# Reading a minibinder's interface with a RidA family protein

The target is a RidA family protein from Tremellales.

Target sequence: MFMGQRKAVGPASVFGSDVIVSGGLVFSAGAVGEDEQGKLVEGTVRDRTKAAMQVVERRLATVGLDWTDVVHVTIYLSKYEQDFAAFNQAYAEGLPKDVPPPVRICVGVAALYAGTDVELSVVAALRETAA

Starting binder sequence: DEKWARYILIDLKKVKRWGLPSSATVAVPDEPRGLARARRFIRMARKMNFEVSIERDGGYVFVTARPLPQ

This is the structural model for those sequences.
């Protein structure tokens, strides 16, 4: 199997790749609550959580995967105590219902890109090739 | 499939703004449905003035678009 060498998928620059495939796993860069033009969506942490999960969905689609393939999620909240409940509600609404939910870590941080309130980092597993 | 096409357009637009040495890559299964997506990505990228390269590896096809200098 080819998977001894990492592969970049999606956009890549000198600072990093949006997606890396390696060892049967798919690693995504942090996703913030941005729209399709890359602008942070207005509203609350609930709105930005939904948008961030859509960014993840878009990235996974470029490797033929979706949220059912996500096995690990790290969540960063810059206003943890204030936003945790609203984040949790939006996150749960965005998860697929027909598979076990992914491993999850949720922590508070001092700051996020452009002063935003939520960022997600995910690892997904490639589907086995039918053969 | 229209959703997938919209998503790869977002990637191409992002890389177009960044310029070289950036690139955008899609990975599709090496089978008819995946190859149809690869062909669509190639058409979109070429229309937007990208140079395209293709590599097969591990039952997948990787198509990489790099912006051409203006």
């Amino acid at each position: 199997m080819f998977m001894g060498q990492r592969k970049a998928v999606g956009p890549a620059s000198v600072f990093g790749s949006d997606v890396i495939v390696s060892g049967g796993l798919v690693f995504s860069a942090g996703a913030v609550g941005e729209d399709e033009q890359g602008k942070l969506v207005e509203g609350t942490v609930r709105d930005r959580t939904k948008a961030a999960m859509q960014v993840v969905e878009r990235r996974l689609a470029t490797v033929g995967l979706d949220w059912t393939d996500v096995v690990h999620v790290t969540i960063y909240l810059s206003k943890y105590e204030q936003d945790f409940a609203a984040f949790n509600q939006a996150y749960a609404e965005g998860l697929p219902k027909d598979v076990p939910p992914p491993v999850r870590i949720c922590v508070g941080v001092a700051a996020l890109y452009a002063g935003t309130d939520v960022e997600l980092s995910v690892v997904a597993a490639l589907r086995e090739t039918a053969a | 499939d229209e959703k997938w096409a919209r998503y790869i357009l977002i990637d191409l637009k992002k890389v177009k703004r960044w310029g070289l040495p950036s690139s955008a890559t899609v990975a599709v299964p090496d089978e008819p449905r995946g190859l149809a997506r690869a062909r669509r990505f190639i058409r979109m990228a070429r229309k937007m003035n990208f140079e395209v390269s293709i590599e097969r590896d591990g039952g997948y096809v990787f198509v990489t678009a790099r912006p051409l200098p203006q």

Every structure and every effect on binding described here comes from computed models of the complex, not from measurement.

## The first helix and the second and third strands

The binder's Tyr7, on its first helix, hydrogen-bonds to target Glu57 and rests against Arg58 and Ala61. Do you expect Tyr7→Ala to hold the target more firmly than the parent sequence, meaning the best design so far?

Prediction: No, far less firmly. The mutant has no reliable placement on the target, so its contacts cannot be read. Alanine removes both ring and hydroxyl, and presumably the packing and hydrogen bond they supply. Tyr7 stays.

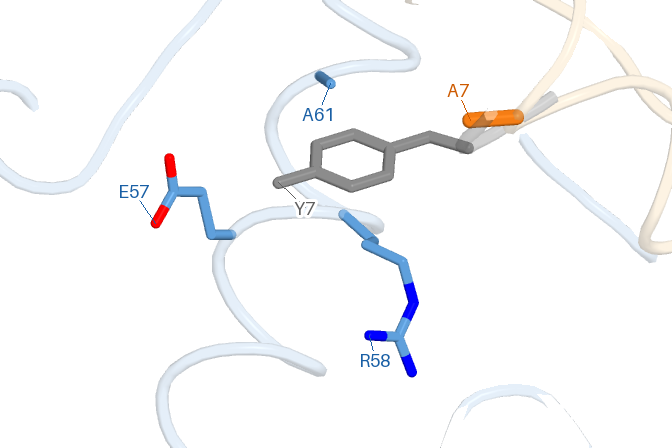
Binder Tyr7→Ala, with the old side chain in gray, the new one in orange, and target Glu57, Arg58 and Ala61 in blue. Only one of the repeated predictions is pictured each time, with dashes for its possible hydrogen bonds; the text counts only contacts that most of the models share.

Binder Gly58, in the loop between the second and third strands, only grazes target Met1. Does Gly58→Tyr help or hurt modelled binding?

Prediction: It hurts badly, and glycine is kept. No dependable complex emerges, and so faint a contact does not explain the loss. The turn may need glycine's flexibility, or may lack room for a ring.

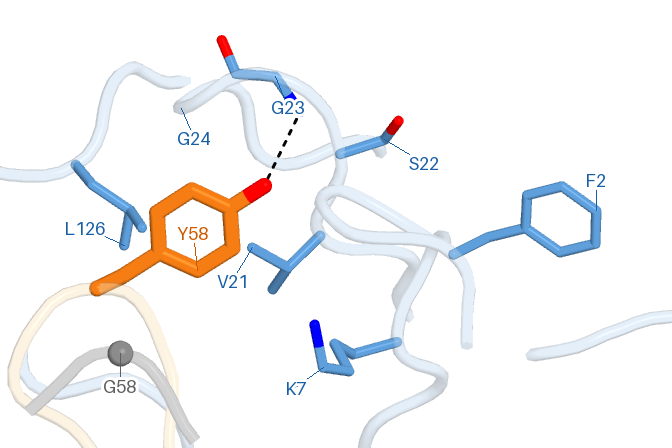
Binder Gly58→Tyr, with target residues including Phe2, Lys7, Val21 and Leu126.

What affinity change is expected for Tyr7→Met, which puts a flexible, nonpolar side chain where the binder's ring meets target Glu57, Arg58 and Ala61?

Prediction: A large decrease, so the parent sequence stands. The binder's position becomes uncertain, suggesting that nonpolar bulk alone cannot replace a flat ring with a hydrogen-bonding tip.

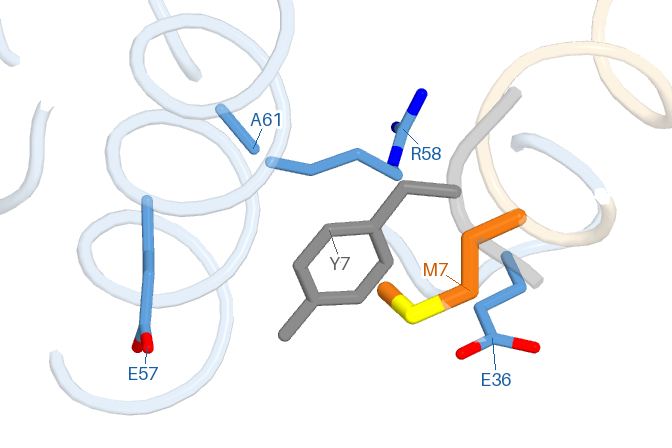
Binder Tyr7→Met, with target Glu36, Glu57, Arg58 and Ala61.

On the second strand, binder Asp57 lies against target Lys7 and forms a salt bridge with it. How does Asp57→Pro affect computed affinity?

Prediction: Affinity decreases, and the change is dropped. The model settles on no trustworthy arrangement. Proline removes the charge, and it also lacks a backbone NH and may distort the strand.

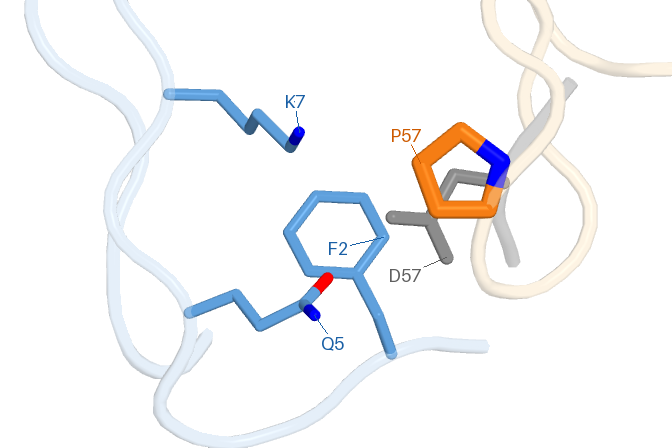
Binder Asp57→Pro, with target Phe2, Gln5 and Lys7.

Binder Ile10 touches target Glu36 and Arg58, one helical turn from Tyr7 and its contacts with target Glu57, Arg58 and Ala61. Would you expect Tyr7→Ile + Ile10→Glu to make a stronger or a weaker candidate?

Prediction: Much weaker, it seems, and neither change is kept. No convincing complex forms. Losing the tyrosine could be enough, and the new glutamate might also repel target Glu36, but this mutant cannot separate the two effects.

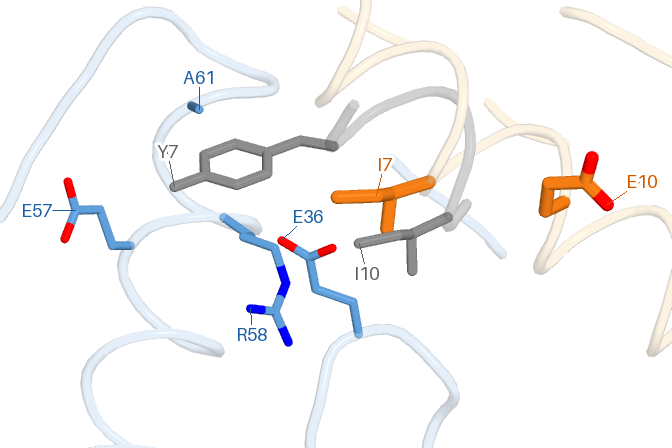
Binder Tyr7→Ile + Ile10→Glu, with target Glu36, Glu57, Arg58 and Ala61.

Tyr7→Asp puts a short acid in place of the binder ring that spans target Glu57, Arg58 and Ala61. How would you characterise its effect on predicted binding?

Prediction: Very unfavourable; binding suffers and Tyr7 remains. The binder cannot be placed with confidence. Aspartate could in principle pair with target Arg58, but it offers little packing surface and may be repelled by Glu57.

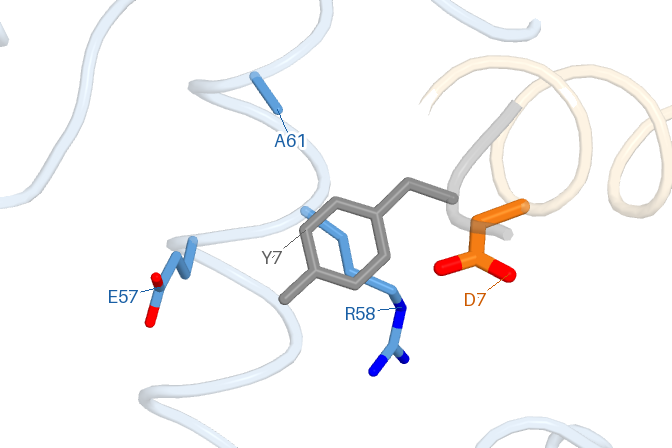
Binder Tyr7→Asp, with target Glu57, Arg58 and Ala61.

Now consider the opposite charge in place of the same tyrosine, the partner of target Glu57. In your view, does Tyr7→Arg leave the modelled target bound more firmly than the parent sequence does?

Prediction: No, far less firmly, and the change is discarded. Again there is no reliable structure to inspect. Since neither charge substitutes, the site probably depends on tyrosine's shape and hydrogen bonding.

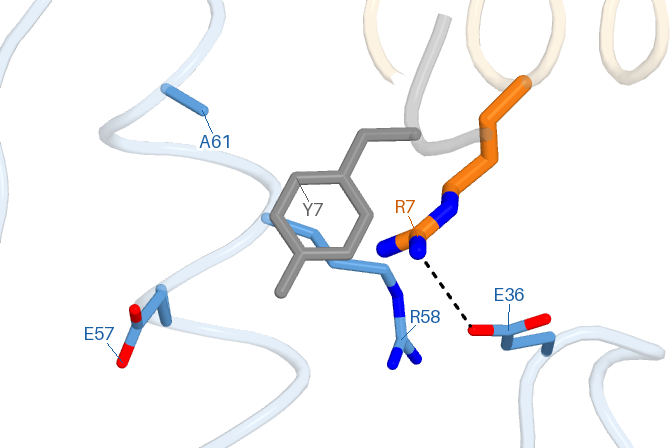
Binder Tyr7→Arg, with target Glu36, Glu57, Arg58 and Ala61.

On the third strand, binder Phe62 nestles against target Phe2 and Lys7. Does adding a hydroxyl, with Phe62→Tyr, help or hurt computed binding?

Prediction: It hurts, so phenylalanine stays. The mutant's contacts are uncertain. One possibility is that the hydroxyl enters a snug, largely nonpolar space and sheds water without finding a partner.

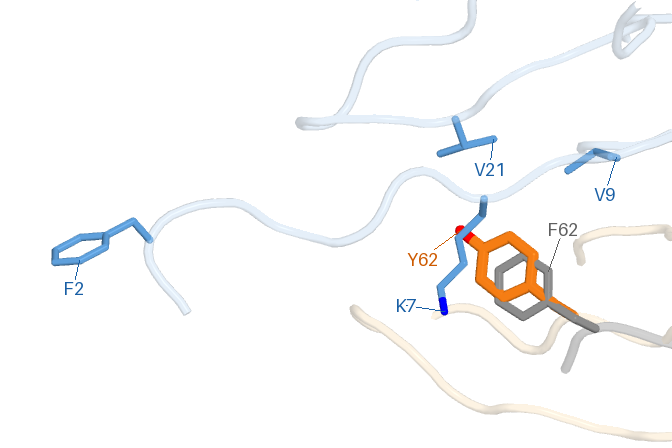
Binder Phe62→Tyr, with target Phe2, Lys7, Val9 and Val21.

Back on the first helix, binder Val15 sits against target Pro11. What is the expected affinity change for Val15→Trp?

Prediction: A large decrease, and valine is retained. No well-defined complex results. Tryptophan is probably too large for the space and may push the helix away from the target.

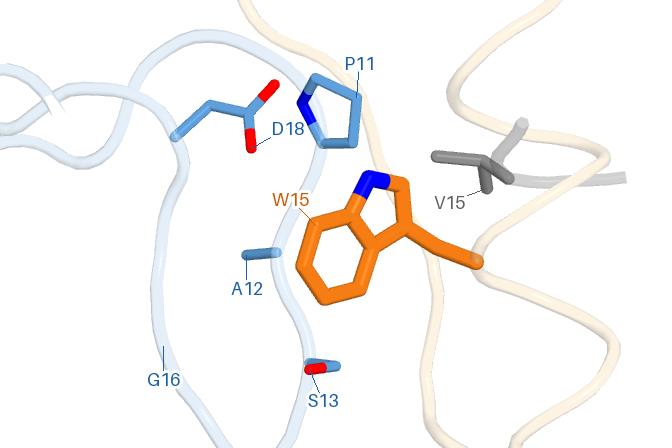
Binder Val15→Trp, with target Pro11, Ala12, Ser13, Gly16 and Asp18.

Binder Asp57 pairs with target Lys7, while binder Tyr60, on the third strand, only brushes target Leu126, Arg127 and Thr129. What does Asp57→Tyr + Tyr60→Leu do to modelled affinity?

Prediction: Nothing discernible, so the parent sequence is unchanged. Tyr57 lies along target Gln5 and Lys7, Leu60 meets target Leu126, and binder Thr25 gains contact with target Ala8. The salt bridge from position 57 disappears, as does one between binder Lys14 and target Asp18. New packing may offset the lost charge pairs, which hints that proline's earlier cost involved more than charge.

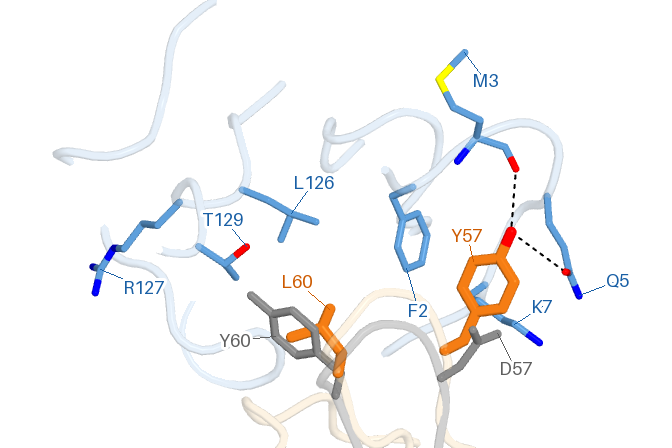
Binder Asp57→Tyr + Tyr60→Leu, with target residues including Gln5, Lys7, Leu126, Arg127 and Thr129.

## The first strand and its neighbours

Binder Ala24, on the first strand, scarcely reaches target Gly10 and Pro11. Is Ala24→Leu predicted to be a stronger or a weaker candidate?

Prediction: Stronger, it seems, and this mutant becomes the parent sequence. Leu24 packs against both target residues, and binder Ala27 gains contact with target Val9. The longer side chain likely fills space that alanine leaves empty, over a surface with no polar side chains to satisfy.

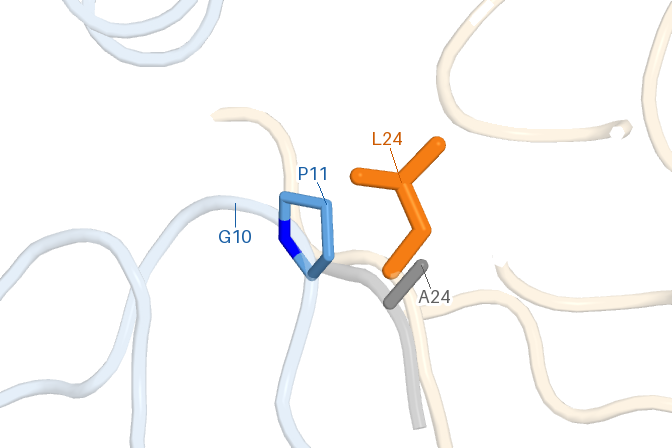
Binder Ala24→Leu, with target Gly10 and Pro11.

In the new parent sequence, Lys14 on the first helix touches target Pro11, forms a salt bridge with Asp18 and sits near the like-charged Arg58. Binder Ala27 contacts target Val9 and Val63 and shares a backbone hydrogen bond with Thr62. How would you describe the computed effect of Lys14→Arg + Ala27→Leu?

Prediction: Favourable; binding improves and both changes carry forward. Leu27 keeps the same partners as alanine. Arg14 retains the salt bridge and remains near target Arg58 but no longer touches Pro11, and binder Asp57 stops packing against target Lys7. Leucine may fill the space by the two valines more fully, though the contacts show no clear gain and neither change can be credited alone.

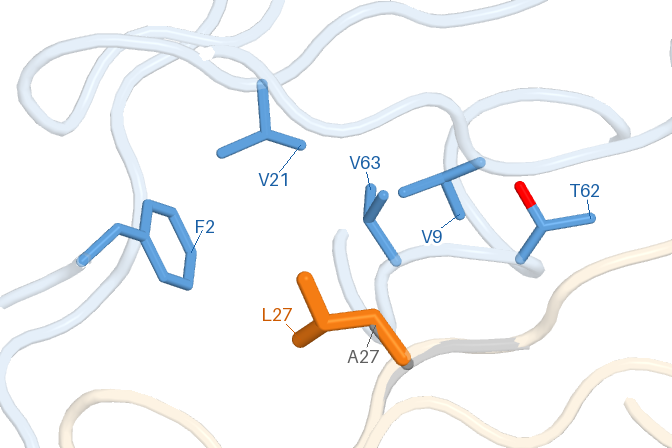
Binder Ala27→Leu, with target Phe2, Val9, Val21, Thr62 and Val63.

## The target's helix and its segment around Pro11

Binder Tyr7 now rests on target Glu57, Arg58 and Ala61, still hydrogen-bonded to Glu57. Do you expect Tyr7→Ala, made in this background, to hold the target more firmly than the parent sequence?

Prediction: No, far less firmly, and tyrosine stays. This time the contacts can be read, and Ala7 touches only target Arg58. Binder Trp4 loses its packing and hydrogen bond with target Ala61, and binder Asp11 loses its salt bridge to target Arg58. The tyrosine appears to seat the surrounding helix as well as making contacts of its own.

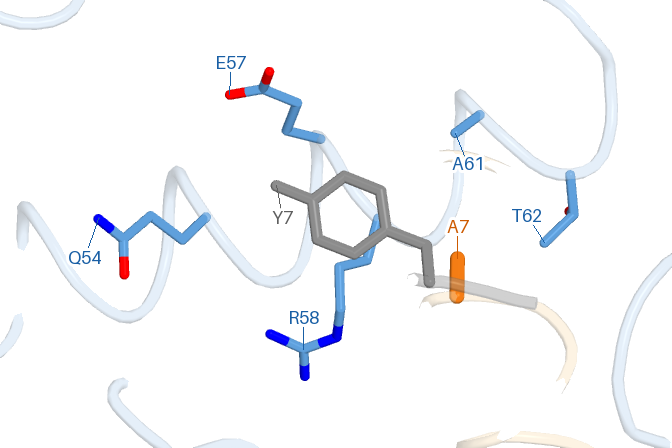
Binder Tyr7→Ala, with target Gln54, Glu57, Arg58, Ala61 and Thr62.

Binder Thr25, on the first strand, leans on target Val9 and shares a backbone hydrogen bond with Gly10, while the binder's loop residue Gly58 skims target Met1. Does Thr25→Val + Gly58→Leu help or hurt predicted binding?

Prediction: It hurts greatly, and both changes are dropped. Val25 preserves threonine's contacts, Leu58 hardly reaches target Gln5, and binder Asp57 loses a contact with target Phe2. These small shifts do not account for so large a loss. The earlier Gly58→Tyr result casts suspicion on replacing the glycine, but a cost from Val25 cannot be excluded.

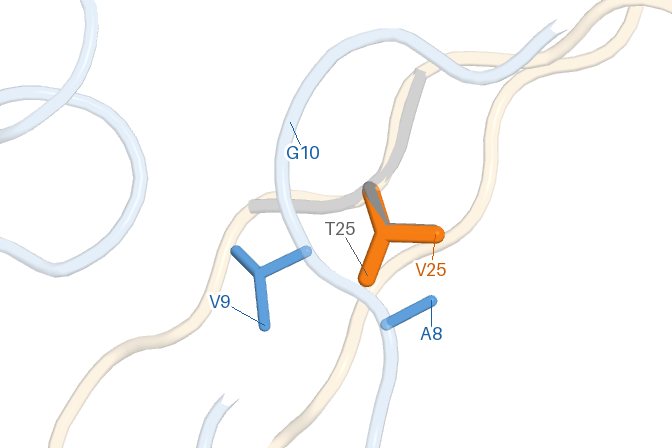
Binder Thr25→Val, with target Ala8, Val9 and Gly10.

Binder Ser22, in the loop before the first strand, makes only glancing contact with target Ala12 and Ser13. What affinity change would you expect from Ser22→Tyr?

Prediction: A decrease, so serine remains. Tyr22 does settle against target Ser13, but binder Pro21 loses contact with target Val14, and binder Arg14 loses its salt bridge to target Asp18. Accommodating the ring may shift the loop, costing more than the new contact returns.

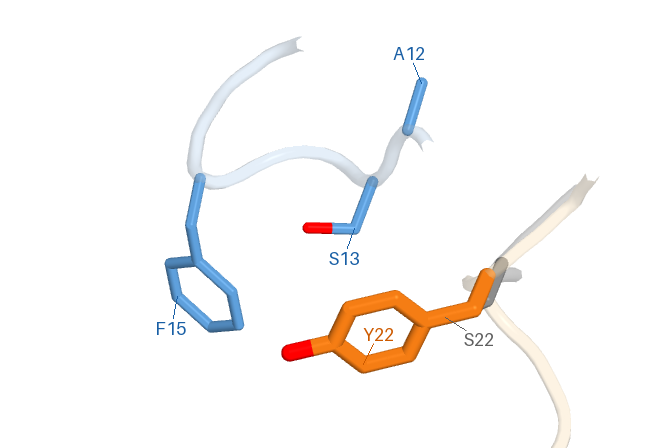
Binder Ser22→Tyr, with target Ala12, Ser13 and Phe15.

On the first helix, binder Asp11 touches target Pro11 and forms a salt bridge with target Arg58. How does Asp11→His affect modelled affinity?

Prediction: Affinity increases, and the change is kept. His11 gives up the salt bridge but packs against target Pro11, Arg58, Arg59 and Thr62 and hydrogen-bonds to the backbone of Arg58. Binder Arg14 is no longer close to that arginine's positive charge, while binder Tyr60 loses a hydrogen bond to the backbone of target Arg127. A ring bridging the target's loop and helix, perhaps aided by reduced repulsion, seems to outweigh the lost interactions.

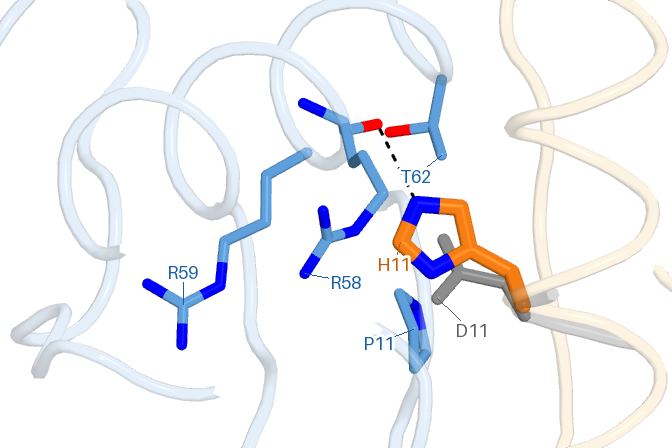
Binder Asp11→His, with target Pro11, Arg58, Arg59 and Thr62.

## The interface as a whole

The best design carries Asp11→His + Lys14→Arg + Ala24→Leu + Ala27→Leu. It is predicted to bind far better than the starting design, and its interface is modelled with confidence.

Final binder sequence: DEKWARYILIHLKRVKRWGLPSSLTVLVPDEPRGLARARRFIRMARKMNFEVSIERDGGYVFVTARPLPQ

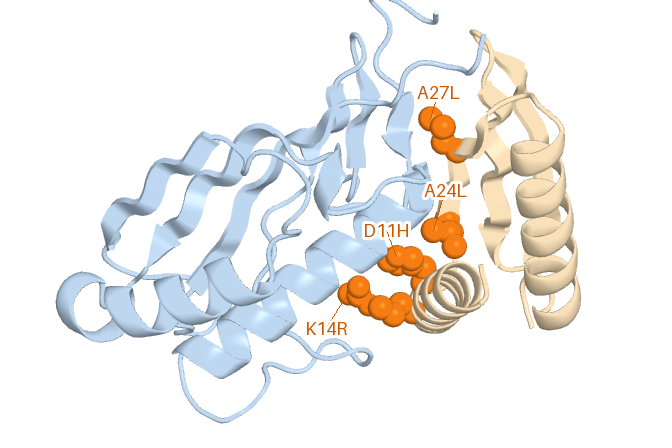
The whole final complex, with the target in pale blue, the binder in pale orange, and side chains that differ from the start as orange spheres.

What, then, does this target want from a binder? Along the first helix, the predictions favour tyrosine at position 7, lying across target Glu57, Arg58 and Ala61 and hydrogen-bonding to Gln54 and Glu57, with binder Trp4 and Ile10 packing on either side. They prefer histidine to aspartate at binder position 11, and compact valine to tryptophan at 15.

The binder's first strand and the preceding loop make backbone hydrogen bonds from positions 23, 25 and 27 to target Ala12, Gly10 and Thr62. Here the predictions favour leucine at 24, covering target Gly10 and Pro11, and support leucine at 27, though only as tested together with binder Arg14. They also favour phenylalanine at binder position 62, against target Phe2, Lys7 and Val9, and glycine in the turn at 58. Binder Glu55 and Asp57 pair with target Lys7, although the acid at 57 appears replaceable when packing compensates.

The predictions argue against replacing the binder's Tyr7, adding bulk at positions 15, 22 or 58, placing proline at 57, or adding a hydroxyl at 62. They favour larger side chains where these appear to fill open space without unseating the helix or the neighbouring loop.